Our starting design is an 86-residue minibinder set against a DUF5063 domain-containing protein from Metabacillus. Every structure and effect we discuss comes from computer prediction and an assessment of the modelled interface, with nothing measured in the lab.

Target sequence: MKAGYLEKMYVKEAEAFLNKASEYCHLIENFSVFSESDKVINLLKTISSLYAAALTLPESNLAEEEITALDFALPDINLGDMANYWALFDPYTYEEPVACSLNDDLQDIYRDVKEGILLFQNYRKSEATWHWKFTFESHWGQHALQAMRVLHGAVGAER

Starting design: LVDEAMHFIALRRRYRNPNLDSRYFVQYAINKSGYNLDVLRELLSEVEELYEAVDGEGDLDEDDYQDLEGFRDLIKYLREYIEANQ

Computed backbone of the complex, before any changes:
Amino acid sequence: MKAGYLEKMYVKEAEAFLNKASEYCHLIENFSVFSESDKVINLLKTISSLYAAALTLPESNLAEEEITALDFALPDINLGDMANYWALFDPYTYEEPVACSLNDDLQDIYRDVKEGILLFQNYRKSEATWHWKFTFESHWGQHALQAMRVLHGAVGAER
Amino acid sequence: LVDEAMHFIALRRRYRNPNLDSRYFVQYAINKSGYNLDVLRELLSEVEELYEAVDGEGDLDEDDYQDLEGFRDLIKYLREYIEANQ
């Protein structure tokens, strides 16, 4: 398999993820604009699309050195009473459920995903892709699944 | 894996967010290793060396204490998993 072929697949899949990542970050950054019912369905649609795009991110083992910290303000998110729920950290381990926050889930996803966008925009595309996949597998992917589980229930409740 | 652990600890420090728990990385490492205890034992040894390197510097600042806390938790969860599965 030629390195040039893998690199082409790498670029296309990274750009596809960038598009979904940008959509998610835009939604979070402008969260106050939407009605409450629009917030739930738009979050669910956008997070599911982001998750699916992350599954196609190419494998990368290149973590050259520590990524320069990119500071940015986290958007303020408030979903009221829907924001707090209980979950098991690891479904294969018998343990007490942990207190979770949908607001924290959304911000954790935003932080991980946005850092990769900033890297990508600074012509550090390989580092962005590695960061997205690593944080997907080690962090924000689990937050995305937990958030979708709660959002799914909220769609059904509608009133 | 050790390079990824260092990256995770750096993210943990930058985020200063309790939700970026070392348990996330340990679960990742277990999965990435393919449940291979020898890989995980090697990772544990390498993380222990990183802990000692930071701990031995003297004049530790807040960032150093944050990193040590993260490494300590990584060591704890890795040991717990390895002991339970050997």

The binder presents two helices and the loop between them. From the first helix, E4, H7, F8 and L11 gather around target F134, with target W130 and H131 alongside, while R14 pairs with target E115. In the loop, Y15 lies against target R111 and D112, and N17 hydrogen-bonds to target D108. The second helix runs from target F89 and H139 across to F134 and E137.

## Step 1: R14F

We begin on the first helix, where R14F replaces the arginine that forms a salt bridge with target E115. Predicted affinity is essentially unchanged, so the starting design remains the current lead.

The phenylalanine settles against target I67 and A69, and binder L11 also reaches I67, while binder Y15 loses some contact with target D112. Nonpolar contact plausibly makes up for the missing charge pair.

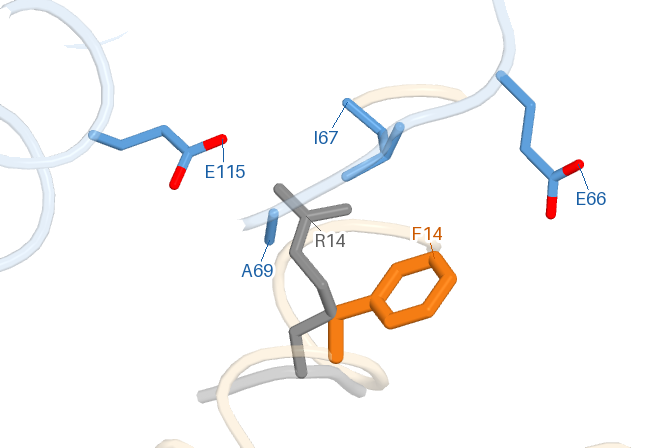
R14F near target I67, A69 and E115, with the old side chain in gray, the new one in orange and target residues in blue. Throughout, dashed lines are the polar contacts of just the one model drawn; the text goes by what most predictions agree on, which may be fewer bonds.

## Step 2: K32Y

On the second helix, K32 makes a salt bridge with target E137. Swap it for tyrosine, K32Y, and the design is expected to be a weaker binder, so we keep the lysine.

The tyrosine finds no lasting partner. The likely cost is the loss of a positive charge beside an acidic side chain.

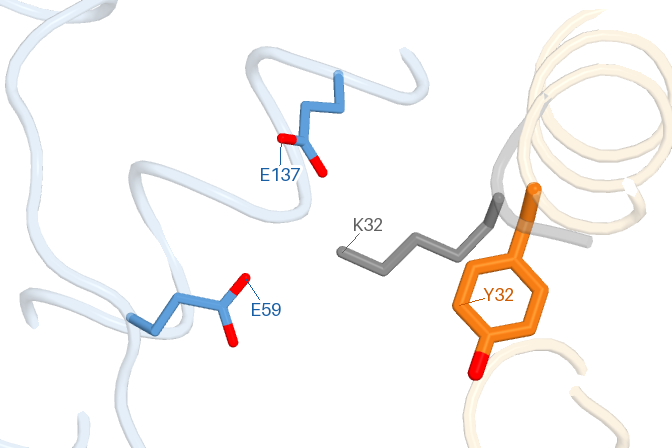
K32Y with target E59 and E137.

## Step 3: E4K

E4K reverses a charge early in the first helix, where the glutamate rests against target F134. The swap is predicted to be tolerated, without enough benefit to be kept.

Lysine touches both F134 and W130 on the target. Either side chain can lay its methylene groups against a ring, which may explain why the sign of the charge matters so little.

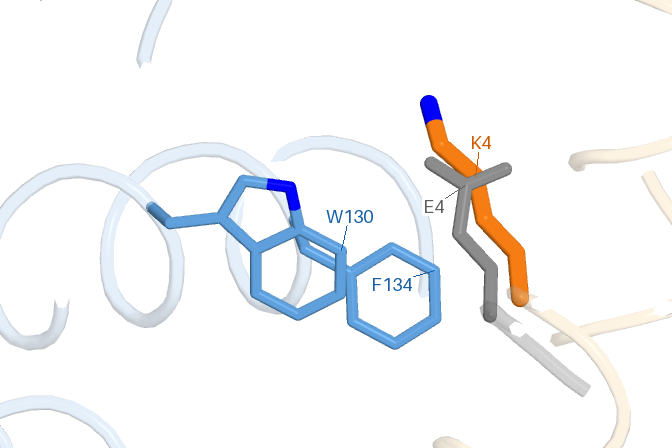
E4K beside target W130 and F134.

## Step 4: F25P

Now F25P, at a second-helix position whose ring leans on target F134. Predicted affinity falls, and the phenylalanine stays.

Proline only grazes target S138, and the binder repositions. Its Y15 and D21 reach target H139, but D21 also nears the like-charged target D108, L20 leaves H139, and Y24 loses its hydrogen bond to target H143. Proline both removes a ring and tends to distort a helix, and either could be responsible.

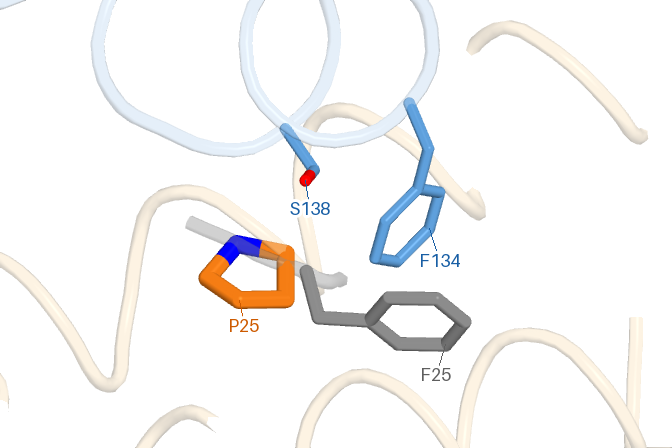
F25P with target F134 and S138.

## Step 5: K32R

We return to the lysine paired with target E137, this time with K32R. There is no appreciable change in predicted affinity, and the current lead holds.

Arginine only brushes E137, while binder Y15 gains a hydrogen bond to target E115. Set beside the tyrosine result, this suggests that positive charge in the neighborhood matters more than a precise salt bridge.

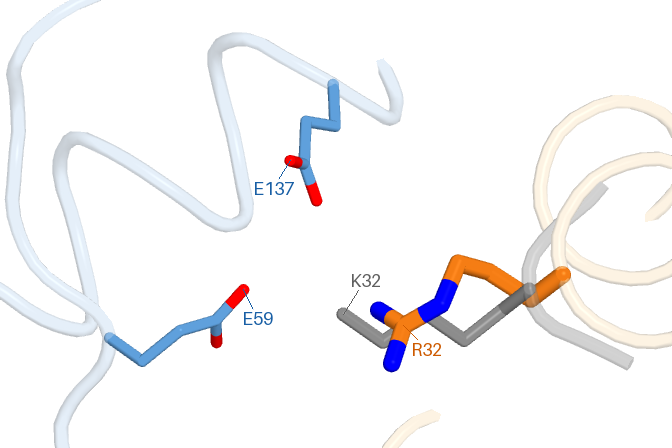
K32R with target E59 and E137.

## Step 6: A10G

A10 sits in the first helix without any consistent contact with the target. Trimming it to glycine, A10G, is predicted to be tolerated but brings no gain, so alanine remains.

Glycine makes no contact either. It usually suits helices less well than alanine, but no such cost is apparent here.

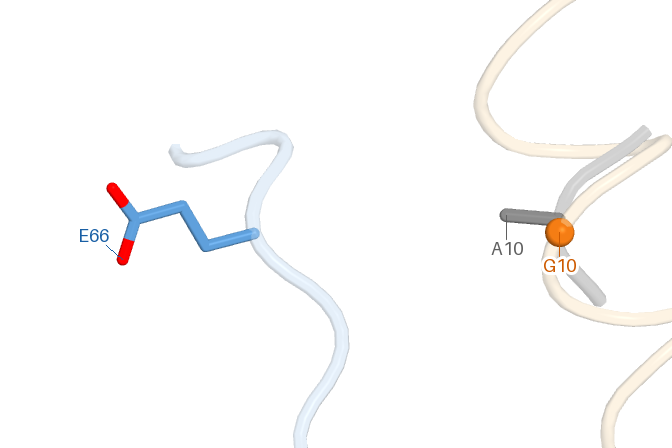
A10G near target E66.

## Step 7: N17Q

In the loop, N17Q lengthens the amide that hydrogen-bonds to target D108. The result is expected to bind about as well as the current lead, and we leave it behind.

Glutamine gives up that bond and lies against target R111 instead, apparently an even trade.

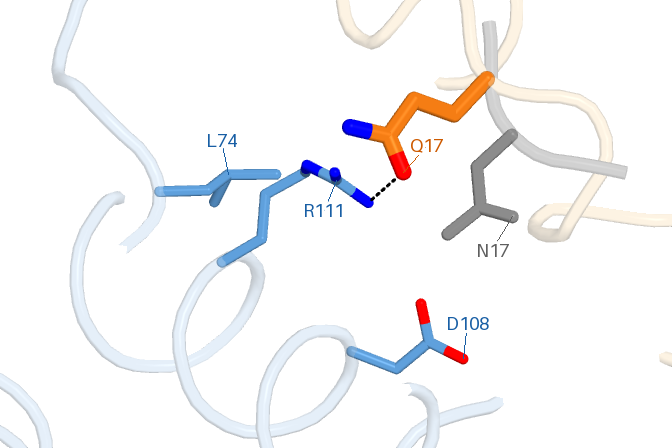
N17Q among target L74, D108 and R111.

## Step 8: L20P

L20, at the start of the second helix, touches target H139. With L20P, predicted affinity holds level, and the swap is not carried forward.

Proline loses touch with the target, and binder Y24 drops its hydrogen bond to target H143. Meanwhile, binder Q27 meets target F89 and hydrogen-bonds to target Q142, perhaps compensating. Proline is also generally easier to accommodate in a helix's first turn than further along.

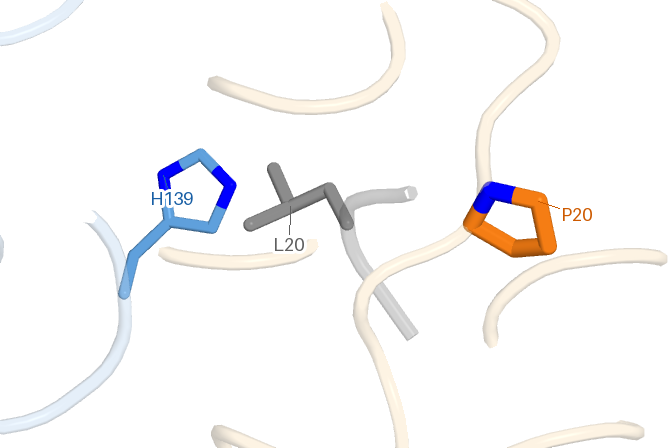
L20P beside target H139.

## Step 9: L20R

Take the same leucine against target H139 and make it arginine, L20R. Predicted affinity rises, and this becomes the current lead.

Arginine keeps the contact with H139, hydrogen-bonds to it, and forms a salt bridge with target D112. Binder Y15 lets go of D112 and bonds to the backbone of target R111, which binder N17 now touches too. Leucine seems to have offered little that was irreplaceable, whereas a long, positive side chain can use this polar, acidic patch.

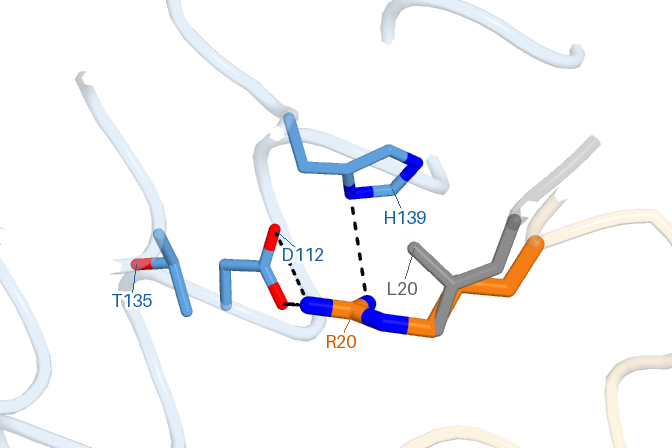
L20R with target D112, T135 and H139.

## Step 10: Y24N

Y24 is a large second-helix residue that, in the starting design, spans target F89, H139, Q142 and H143 and hydrogen-bonds to H143. Y24N is predicted to stabilize the complex, so the current lead now carries L20R+Y24N.

Asparagine still touches F89 and hydrogen-bonds to Q142, and the binder settles into a different position. Its Y15 regains the bond to target D112, and its R14 moves from target A69 to target R111, despite their like charges. Binder H7 and F8 leave target F134. The smaller side chain may allow a better overall fit, though these mixed changes do not clearly explain the gain.

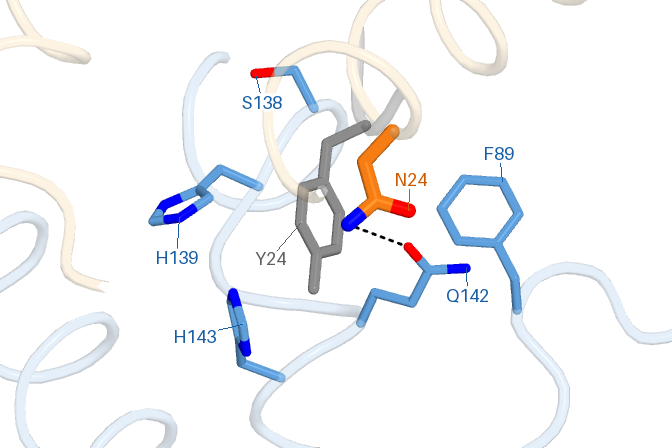
Y24N among target F89, S138, H139, Q142 and H143.

## Step 11: R23D

Next door, R23 lies against target F89 and forms a salt bridge with target E95. After R23D, predicted affinity falls sharply, and we retain the arginine.

Aspartate engages neither residue, and binder N24 loses F89 as well. It is probably too short to cover the ring, and it carries the same charge as the glutamate.

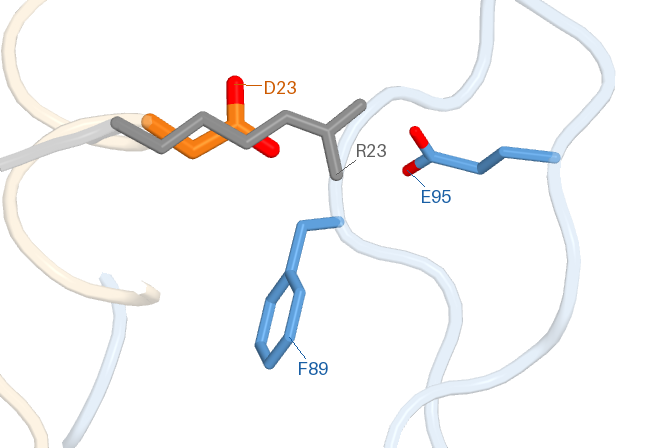
R23D with target F89 and E95.

## Step 12: Y15R

In the current lead, the loop residue Y15 contacts target R111, D112 and H139, hydrogen-bonding to D112 and H139. Y15R is predicted to be severely damaging and is dropped.

Arginine forms a salt bridge with D112 and keeps the bond to H139, but it loses R111. Binder R14 picks up target A69, while binder R16 loses its contact and backbone hydrogen bond with target D108. The new charge pair seems a poor substitute for a flat ring that fills the site and may steady the loop.

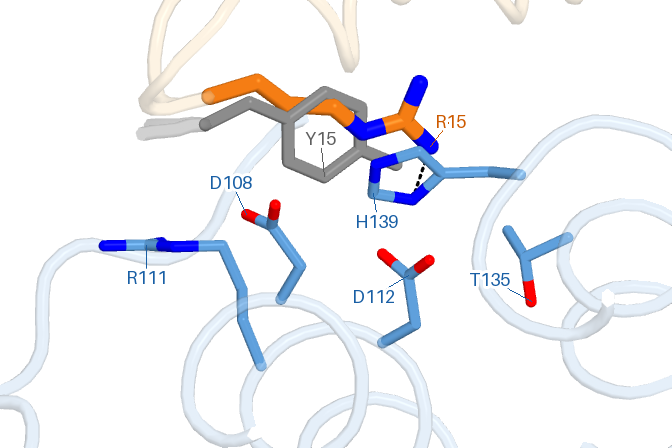
Y15R among target D108, R111, D112 and H139.

## Step 13: Y15N

Y15N puts a small amide in place of that same tyrosine between target R111, D112 and H139. This design is expected to be a much weaker binder, so tyrosine stays.

Asparagine hydrogen-bonds to R111 and H139, and the backbone of binder R14 also bonds to R111, but the ring's packing and the link to D112 are gone. Both replacements offer polar interactions, so the aromatic body is likely what they lack.

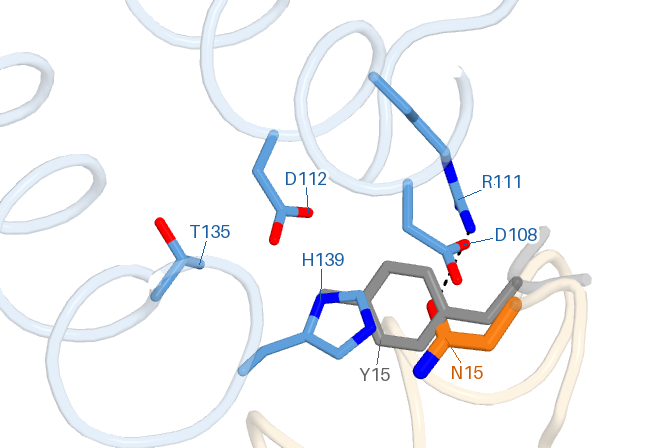
Y15N among target D108, R111, D112 and H139.

## Step 14: D3R

Near the binder's N-terminus, D3 has no regular partner on the target. D3R is predicted to be advantageous and joins the current lead.

Arginine reaches a target loop, lying along L62 and hydrogen-bonding to the backbone of A63. Its length appears to extend the interface, and its charge may suit a loop that also holds target E64 and E66.

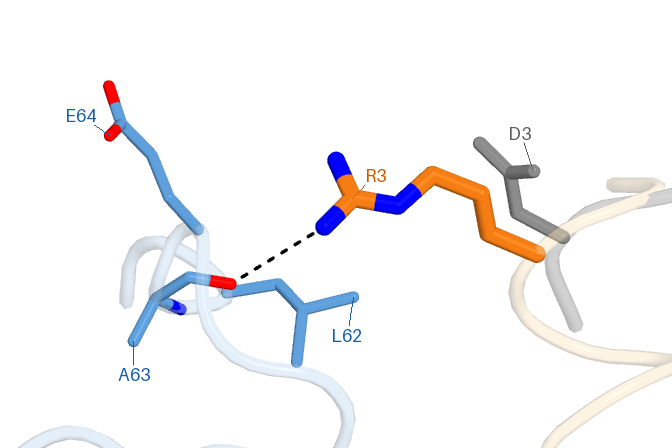
D3R with target L62, A63 and E64.

## Step 15: R16L

The loop residue R16 lies across target D104, Q107 and D108, with a salt bridge to D104 and a backbone hydrogen bond to D108. R16L is predicted to destabilize the complex, and the current lead is unchanged.

Leucine preserves the packing and the backbone bond. The salt bridge alone disappears, pointing to charge as the useful feature here.

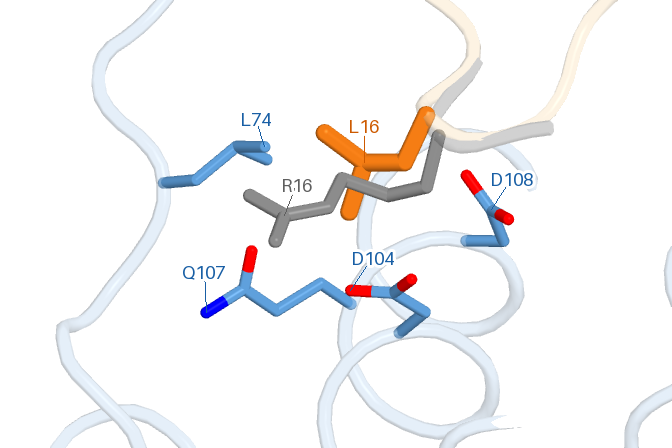
R16L with target D104, Q107 and D108.

## Step 16: Y28D

On the second helix, Y28 covers target F134, E137 and S138. With Y28D, predicted affinity falls steeply, so we keep the tyrosine.

Aspartate still touches E137 and S138 but leaves F134, and binder N24 loses its bond to target Q142. Removing the ring contact and placing a negative charge beside E137 probably both contribute.

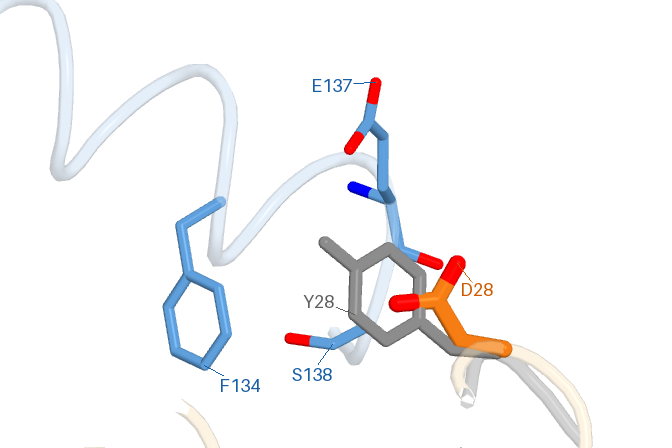
Y28D with target F134, E137 and S138.

## What this target wants

The best design carries D3R+L20R+Y24N. It is expected to be a far stronger binder than the starting design, and its interface is predicted with confidence.

Final design: LVREAMHFIALRRRYRNPNRDSRNFVQYAINKSGYNLDVLRELLSEVEELYEAVDGEGDLDEDDYQDLEGFRDLIKYLREYIEANQ

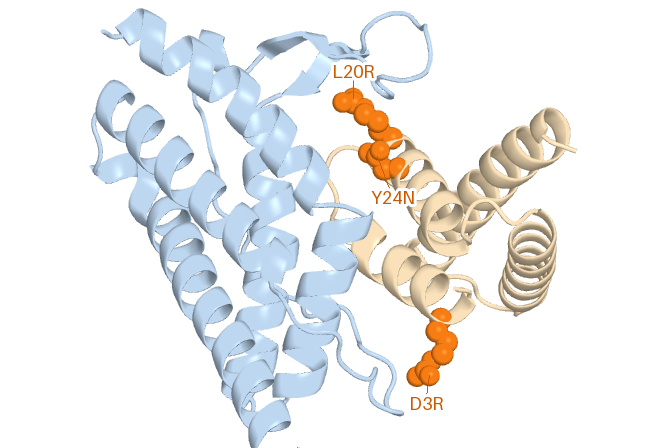
The final complex, with the target in pale blue, the binder in pale orange and the side chains changed from the start as orange spheres.

The predictions favor aromatic rings at three binder positions: Y15 among target R111, D112 and H139, and F25 and Y28 against target F134. They also favor long, positive side chains facing acidic residues, with binder R16 at target D104, binder R23 at target E95 and F89, and lysine or arginine at binder position 32 near target E137.

Arginine is also preferred at binder position 3, where it reaches the target's L62 loop, and at position 20. In the final model, R20 rests on target F89, so its earlier salt bridge with target D112 may not be the lasting source of its benefit. At binder position 24, a small amide bonded to target Q142 is favored over tyrosine.

Binder positions 4, 10, 14 and 17 accept the swaps tried with little predicted effect. The modelled penalties come from aspartate at 23 or 28, proline at 25, removing the positive charge at 16 or 32, and trading the ring of Y15 for polar contacts.